# An antibody Fv against a Bacteroidota 8-oxo-dGTP diphosphatase

The target enzyme, or possibly one domain of it: MIKVTCAVIIKNGLILAVQRNATQSNPLKWEFPGGKIENGESETDCLLREIQEELEIKVKLDQRLTPVQCNYERNPIELIPYLVTHLSGAIQLQEHIDFKWLLPEELESMDWADADLPVVQEVLNLTSENLIERRV

The starting antibody: VH: EVQLQQSGPELVKPGASVKMSCKASGYTFTDHKMNWVKQSHGKSLEWIGRILPMFDILFYNQKFKGKATLTVDKSSRTAHMELRSLTSADSALYFCVRPDEEDDNILGYWGQGTTVTVSS VL: DILLTQSPAILSVSPGERVSFSCRASQSLSFGLHWYQQRTNGSPRLVIKYASQLESGIPSRFSGSGSGTDFTLSINSVESEDIADYYCQQFHILPWTFGGGTKLEIK

Predicted complex (target, then binder):
């Protein structure tokens, strides 16, 4: 099973979504940024590396969320999400074609990739329980 | 070969409910969303919503929220749509539709359609 | 919701003529849209994806073009088997929406 991390990046109560590029399978779907864990790499090292490579921002790790098991390109994967706080830097997209900072109530309107859908539900539960800091 | 076989025509009375089926074959049922599309007399097409069988997660077009209910039965590889509180406006041809293999933005595989006629 | 306006409602042409179908979107579609063909008593069938990409198995006489809000499906030499309704469909914003369709007739 391939292990993949993703980052639920929070900035001032907004949640970052990024858009998959047009040349990949299931193109143009929205997702949380992340990538495959490399051999010998911890989950958290992978997460920080992928955020730097894809977005060029700095974040603080807050909380591991519930892993999601699904198929990606007909291969079983485990998506391991983390809640993180944006610390500094402007988004500089390296492989995604767009990004949006979403209010919690906007999350369900996006056309998410399949594996990200359970993560969206968990994030919504956290916002309704005031576990995610809304606007400072 | 991907195939979507829909249930037969329905003649129903106003105020009743109807539940139609879409039996899938030729692929792993849980790997792809099932979409539903309404075609009214006069040919207009409307996307009703979709269900992802793997997680049982749905998205409804707001216009059909409360009217349509989407479900799946994984053991029989069958998707269902129930329409409730039927009126003459619900008389239409209803398709189940699966996306392309690698591109969920494309409605690639269509069932033959189920005709619903609401008599009044 | 994104509104797709197809025109004209009916195209009536002779065999061998070039025909064009218009679809206008209420807002810009950066990734284009899809075109479907539906013959009488048939289900819709994809012919053009992402504005200009010909679907496998569709004759090369079909082509698509356009960007932003204005999109065109063309058949460069109409054949009798092309008699159908043609629909454009956007996938940028949920709910997905279709144009009202254009009927192609042969004189």
């Amino acid at each position: 099973m391939i292990k993949v991390t993703c980052a639920v990046i929070i900035k001032n109560g907004l949640i970052l979504a990024v858009q998959r590029n047009a040349t990949q399978s299931n193109p143009l779907k929205w997702e949380f940024p992340g990538g495959k864990i490399e051999n010998g790499e911890s989950e958290t090292d992978c997460l920080l590396r992928e955020i730097q490579e894809e977005l060029e921002i700095k974040v603080k790790l807050d909380q591991r969320l519930t892993p999601v098991q699904c198929n990606y390109e007909r291969n079983p994967i485990e998506l391991i999400p983390y809640l993180v706080t944006h610390l500094s830097g402007a988004i500089q997209l390296q492989e995604h074609i767009d990004f949006k900072w979403l209010l919690p109530e906007e999350l369900e309107s996006m056309d998410w990739a399949d594996a990200d859908l359970p993560v969206v539900q968990e994030v919504l539960n956290l916002t309704s329980e005031n576990l995610i800091e809304r606007r400072v | 070969e991907v195939q979507l076989q829909q249930s037969g025509p329905e003649l129903v009375k106003p105020g009743a409910s109807v539940k139609m089926s879409c039996k899938a074959s030729g692929y792993t049922f849980t790997d792809h969303k099932m979409n539903w599309v309404k075609q009214s007399h006069g040919k207009s097409l409307e996307w009703i919503g979709r269900i992802l069988p793997m997680f049982d997660i749905l998205f409804y077009n707001q216009k059909f929220k409360g009217k349509a209910t989407l479900t799946v039965d994984k053991s029989s590889r069958t998707a269902h749509m129930e329409l409730r509180s039927l009126t003459s406006a619900d008389s239409a041809l209803y398709f189940c539709v699966r996306p392309d293999e690698e591109d969920d933005n494309i409605l690639g595989y269509w069932g033959q359609g189920t005709t619903v006629t609401v008599s009044s | 919701d994104i509104l797709l306006t197809q025109s004209p409602a009916i195209l009536s042409v002779s065999p061998g003529e070039r025909v064009s179908f218009s679809c206008r979107a209420s807002q810009s579609l950066s990734f284009g849209l899809h075109w479907y063909q539906q013959r009488t008593n048939g289900s819709p069938r994809l012919v053009i994806k992402y504005a200009s990409q010909l679907e496998s198995g569709i004759p090369s006489r079909f082509s698509g073009s356009g960007s932003g809000t204005d999109f065109t499906l063309s058949i460069n030499s109409v054949e009798s088997e092309d008699i159908a309704d043609y629909y454009c469909q956007q996938f940028h914003i949920l709910p997905w929406t279709f144009g009202g369709g254009t009927k192609l007739e042969i004189k």

The site combines strand residues (Leu28, Lys29, Val68 to Asn71), loop residues (Pro27, Asp111, Trp112) and helical residues (Glu108, Ser109, Asp114, Leu117, Pro118). Antibody residues are prefixed H: or L: for heavy or light chain, and target residues have no prefix. Numbering is sequential along each chain.

Every structure and binding verdict here comes from computation, not experiment. Each step is compared with the parent sequence, the best design so far.

## The heavy-chain loops

Q: What comes of H:leucine 52 to alanine with H:glutamate 102 to valine?

A: The variant is a far poorer predicted binder, with no reliable pose. In the parent, H:Leu52 of CDR-H2 rests against Asp114, while H:Glu102 of CDR-H3 forms a salt bridge with Arg74 and a backbone hydrogen bond with Asn26. Alanine offers less surface and valine no charge, so either edit could be responsible.

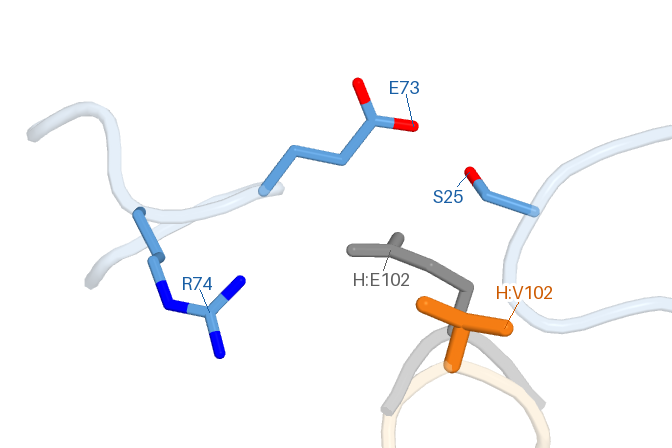
H:glutamate 102 to valine near Glu73 and Arg74, with the old side chain gray, the new one orange and target residues blue. These views use one predicted model apiece and draw its polar contacts as dashes; a bond that most other predictions lack is treated as absent in the text.

Q: What about H:leucine 52 to alanine alongside H:phenylalanine 59 to leucine and L:phenylalanine 91 to tyrosine?

A: The modelled interface deteriorates sharply, and its geometry becomes uncertain. The parent's H:Phe59 lies against Ser109, and L:Phe91 of CDR-L3 against Leu28. Shrinking two side chains while adding a hydroxyl beside Leu28 may spoil the packing. H:Ala52 is common to both steps so far, but is never tested alone.

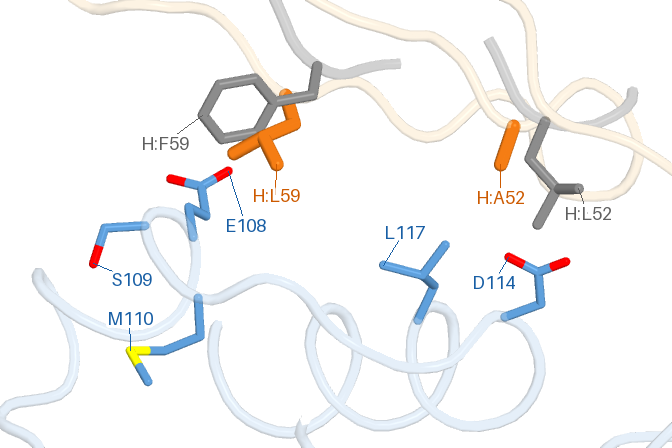
H:phenylalanine 59 to leucine and H:leucine 52 to alanine, with Ser109, Asp114 and Leu117.

Q: How do H:lysine 33 to leucine, H:phenylalanine 59 to tyrosine and H:asparagine 105 to methionine fare?

A: They underperform badly in silico, leaving no trustworthy complex. H:Lys33 of CDR-H1 normally pairs with Asp114, and H:Asn105 hydrogen-bonds to Lys29 and the Pro27 backbone. Greasy replacements cannot supply those interactions, which seems a likelier cause than the added hydroxyl near Ser109.

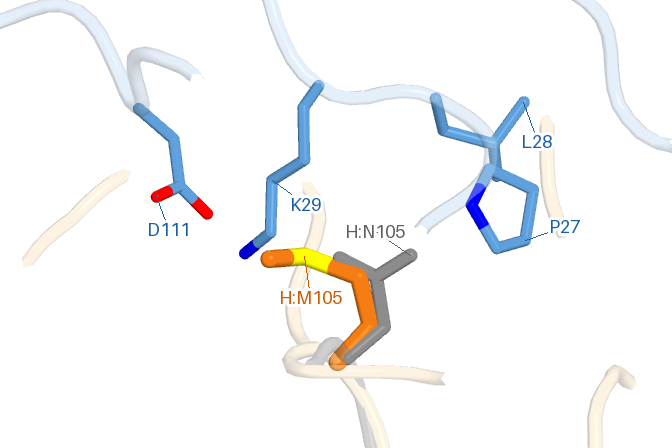
H:asparagine 105 to methionine, overlaid on the parent's pose beside Pro27 and Lys29.

## The acidic loop and the Gln69 strand

Q: What follows from H:lysine 33 to arginine, H:methionine 54 to tyrosine and L:leucine 33 to valine?

A: This is a better predicted binder and becomes the parent sequence. H:Arg33 keeps the Asp114 salt bridge, adds one with Asp111 and hydrogen-bonds to the Trp112 backbone, despite lying near the positive Lys29. Its broad guanidinium group can serve several acceptors at once.

H:Met54 touches Cys70 and Asn71, whereas the tyrosine touches Cys70 and hydrogen-bonds to the Gln69 backbone. L:33 has no lasting target contact either way. The heavy-chain edits probably matter most, though neither is isolated.

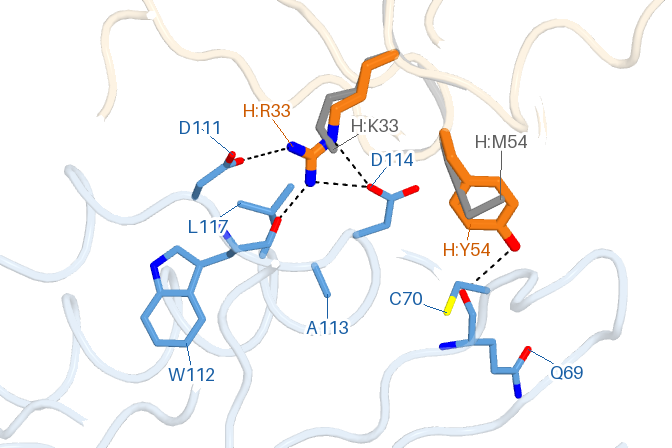
H:lysine 33 to arginine and H:methionine 54 to tyrosine, with Gln69, Cys70, Asp111, Trp112 and Asp114.

Q: What is the effect of H:isoleucine 57 to tyrosine with H:aspartate 104 to glutamate?

A: The pair is far inferior by the score. H:Tyr57 covers Leu117 and Pro118 just as isoleucine does. H:Glu104 gains contact with Asn26 and still touches Lys29, but loses the Lys29 salt bridge, and its acidic neighbour is now Asp114 instead of Asp111. The longer side chain may put the charge in the wrong place.

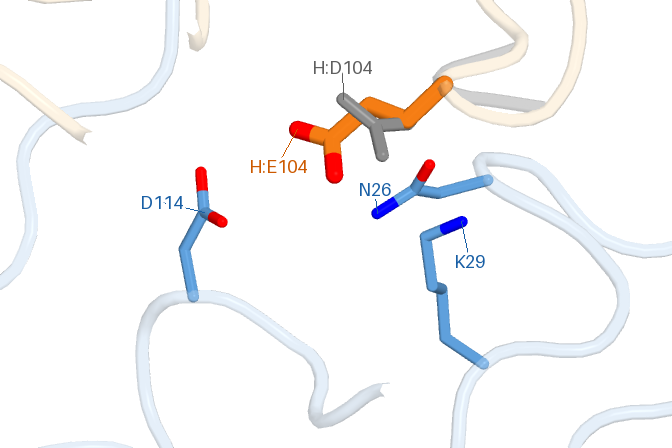
H:aspartate 104 to glutamate, with Asn26, Lys29 and Asp114.

Q: And H:tyrosine 54 to tryptophan with L:leucine 94 to glycine?

A: The design underperforms heavily in silico and has no dependable pose. Tryptophan puts a larger ring without a hydroxyl where tyrosine meets Gln69 and Cys70. Glycine removes the CDR-L3 side chain that lies against Asp111. Crowding at one spot or a gap at the other could explain the result.

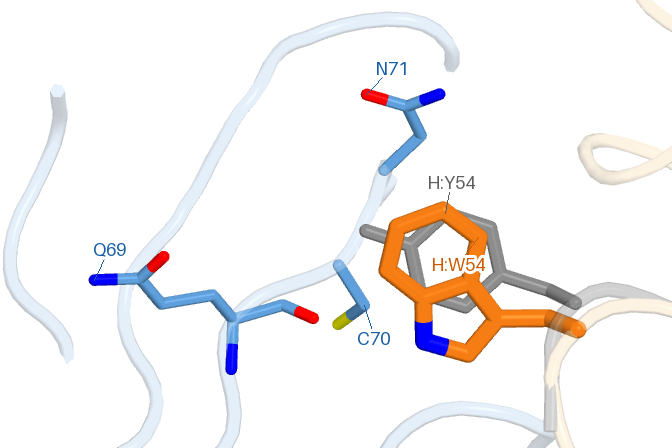
H:tyrosine 54 to tryptophan beside Gln69, Cys70 and Asn71.

## The surface around Lys29

Q: Where do L:tyrosine 50 to phenylalanine and L:tryptophan 96 to serine lead?

A: To a much poorer predicted binder that cannot be placed with confidence. In the parent, L:Tyr50 only grazes Pro27 and Leu28, and L:Trp96 only grazes Lys29 and Asp111. Such light contacts do not explain the drop. Position 96 commonly sits between the antibody's chains, so the tryptophan may support the binding loops.

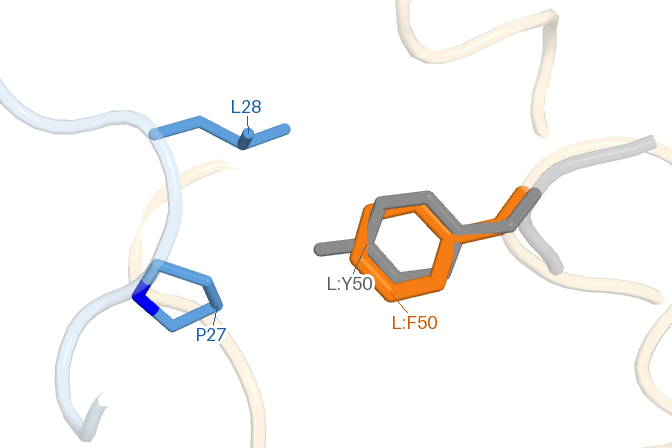
L:tyrosine 50 to phenylalanine, overlaid on the parent's pose near Pro27 and Leu28.

Q: What happens with H:arginine 50 to valine and H:asparagine 105 to leucine?

A: The modelled interface deteriorates severely, with no convincing pose. H:Arg50 of CDR-H2 sits near the like-charged Lys29 but forms a salt bridge with Asp111. Valine cannot make that bridge, and leucine cannot replace the asparagine's side-chain hydrogen bonding. This polar patch seems to suit hydrophobic residues poorly.

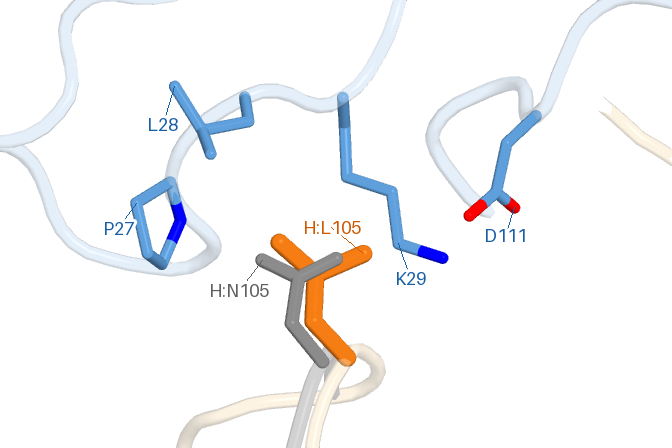
H:asparagine 105 to leucine, with Pro27, Lys29 and Asp111.

Q: How does the design respond to H:arginine 33 to lysine, H:tyrosine 54 to phenylalanine and H:aspartate 104 to serine?

A: By the score, it is greatly inferior. Lysine keeps Asp114 but gives up Asp111 and the Trp112 backbone. Phenylalanine lies against Gln69 and Cys70 without the hydrogen bond. Serine hydrogen-bonds to Asn26 and Lys29 and avoids repelling Asp111, but loses the Lys29 salt bridge. The polar losses may add up.

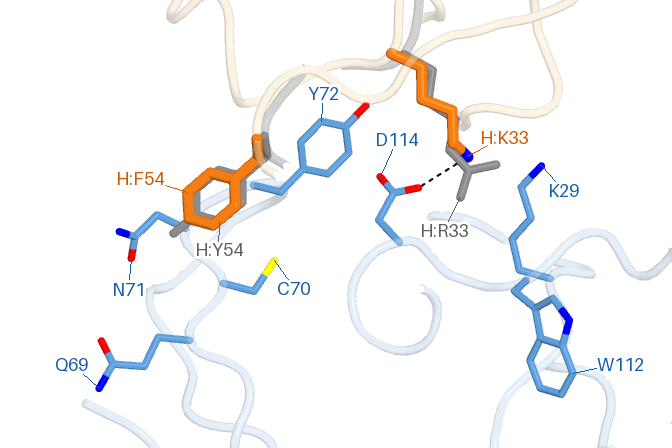
H:arginine 33 to lysine and H:tyrosine 54 to phenylalanine, with Gln69, Cys70, Trp112 and Asp114.

Q: What do H:arginine 50 to histidine and H:tyrosine 54 to serine do?

A: They yield a poorer predicted binder. The shorter, mostly neutral histidine only brushes Asp111, and serine makes no stable target contact. The unedited H:Asp104 also loses its Lys29 salt bridge and now lies near Asn26 and Asp114, suggesting that H:Arg50 helps organize the neighbouring charges.

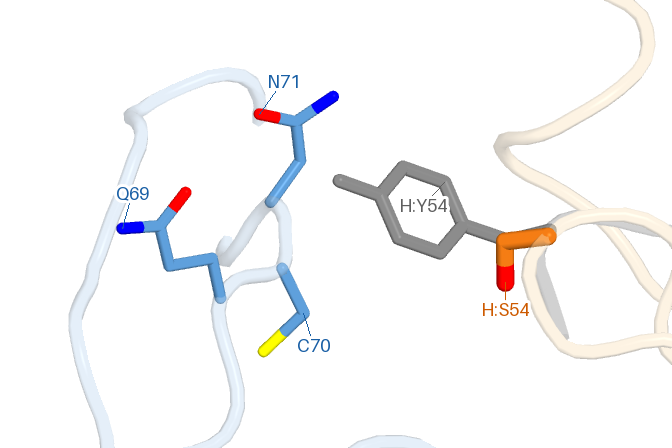
H:tyrosine 54 to serine, with Gln69, Cys70 and Asn71.

## Asp114 and the CDR-H3 contacts

Q: What results from H:leucine 52 to serine with H:glutamate 101 to aspartate?

A: The variant outperforms its parent in silico, and both edits carry forward. Where leucine merely presses on Asp114, serine hydrogen-bonds to it. H:Arg33 now also packs against Asp114, and H:Phe55 against Asp114 and Ala115. H:Arg33 no longer pairs with Asp111 or crowds Lys29, and H:Phe59 loses Ser109.

H:101 has no persistent contact in either design, so serine is the likelier contributor. Its hydroxyl gives the carboxylate a partner that the earlier alanine could not.

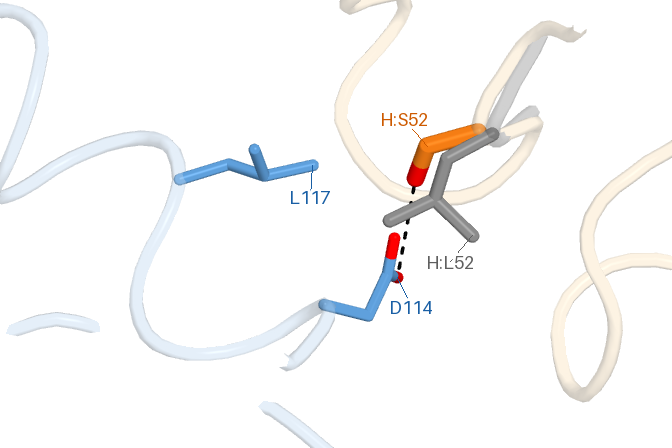
H:leucine 52 to serine beside Asp114 and Leu117.

Q: How about H:aspartate 103 to glycine with H:aspartate 104 to tryptophan?

A: The variant is a far poorer predicted binder and finds no credible pose. The parent's H:Asp103 rests on Pro27, and H:Asp104 pairs with Lys29. The edits remove one side chain and replace the other with a bulky, uncharged ring, plausibly disrupting both loop shape and charge pairing.

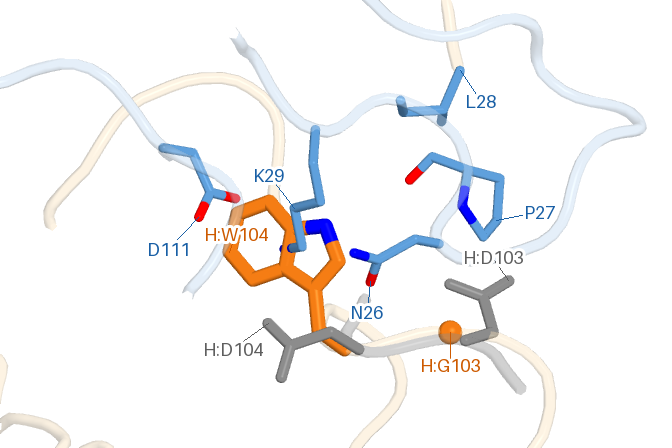
H:aspartate 103 to glycine and H:aspartate 104 to tryptophan, overlaid on the parent's pose near Pro27 and Lys29.

Q: What do H:arginine 50 to glycine and H:glutamate 102 to tyrosine bring?

A: The modelled interface deteriorates. H:Tyr102 keeps the backbone hydrogen bond to Asn26 but not the Arg74 salt bridge. Glycine leaves Asp111, which H:Arg33 picks up while nearing Lys29. The H:Ser52 bond to Asp114 and the H:Asp104 bridge to Lys29 both disappear, again suggesting that H:Arg50 supports a wider network.

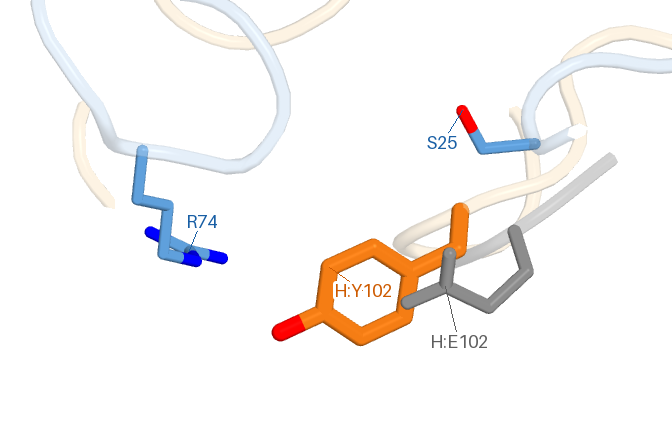
H:glutamate 102 to tyrosine, with Ser25 and Arg74.

## The CDR-H2 flank

Q: What is the outcome of H:leucine 58 to alanine with L:serine 52 to asparagine?

A: The result is superior by the score and becomes the parent sequence. Neither position touches the target consistently, before or after. The adjacent H:Phe59 gains contact with Glu108, while H:Arg33 comes close to Lys29 again. A small loop adjustment is possible, but the contacts do not clearly explain the gain.

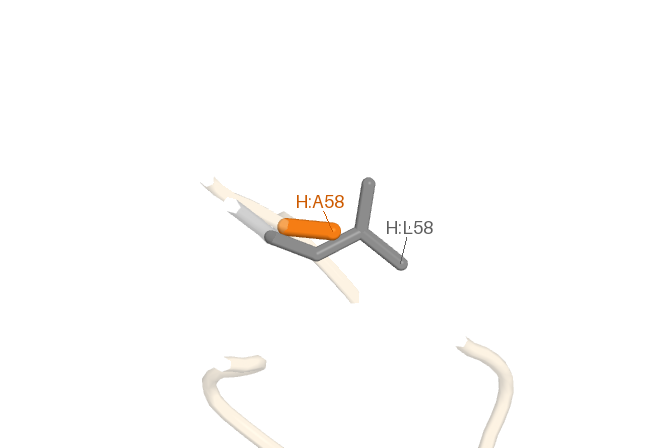
H:leucine 58 to alanine, with no target residue close enough to draw.

Q: How do H:tyrosine 54 to lysine and H:phenylalanine 59 to tyrosine compare?

A: The modelled interface is about as good, and the parent stays. Lysine keeps Cys70 but loses the Gln69 hydrogen bond, while H:Tyr59 touches Glu108 and Ser109 as phenylalanine does. H:Arg33 loses its Asp114 salt bridge, and H:Phe55 its Cys70 contact. Why these losses cost so little is unclear, but H:Tyr54 appears replaceable in this setting.

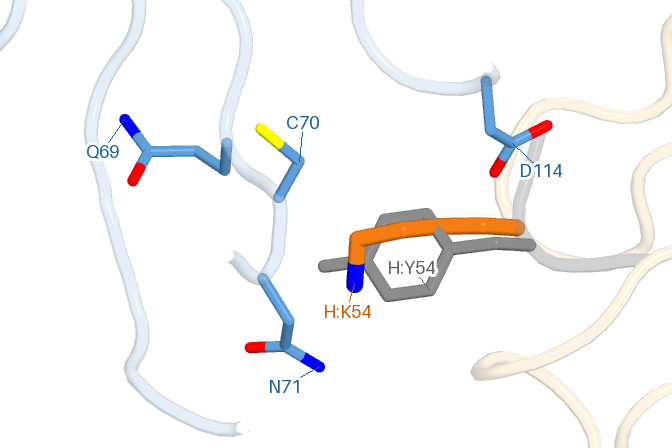
H:tyrosine 54 to lysine, with Gln69, Cys70 and Asp114.

## The whole interface

The best design carries H:Arg33, H:Ser52, H:Tyr54, H:Ala58, H:Asp101, L:Val33 and L:Asn52. It is a far better predicted binder than the start, with a confidently modelled interface.

Its sequence: VH: EVQLQQSGPELVKPGASVKMSCKASGYTFTDHRMNWVKQSHGKSLEWIGRISPYFDIAFYNQKFKGKATLTVDKSSRTAHMELRSLTSADSALYFCVRPDDEDDNILGYWGQGTTVTVSS VL: DILLTQSPAILSVSPGERVSFSCRASQSLSFGVHWYQQRTNGSPRLVIKYANQLESGIPSRFSGSGSGTDFTLSINSVESEDIADYYCQQFHILPWTFGGGTKLEIK

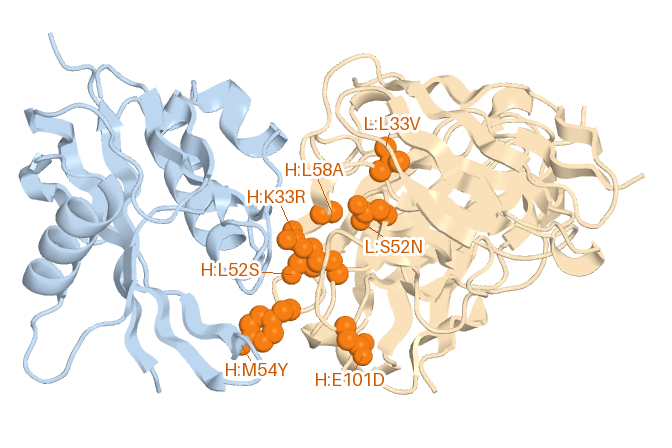
The final complex, with the target pale blue, the antibody pale orange and side chains that differ from the start as orange spheres.

The predictions favor a polar centre: arginine at H:33 for Asp114 and the Trp112 backbone, serine at H:52 for Asp114, and arginine at H:50 for Asp111. Lys29 is best met by a short acid at H:104 and an amide at H:105, which also reaches the Pro27 backbone.

Around that centre, they favor packing from larger side chains. H:Phe55 and H:Ile57 cover the Pro118 region, H:Phe59 meets Glu108 and Ser109, L:Phe31 and L:Phe91 lie against Leu28, and L:Leu94 touches Asp111. Tyrosine suits H:54 beside Cys70, though lysine there is tolerated together with H:Tyr59.

The computed results argue against hydrophobic replacements at H:33 or H:105, replacing H:Arg50 or H:Asp104, and stripping the bulk from L:94 or L:96. Because every step combines edits, these preferences remain inferences from the pattern as a whole.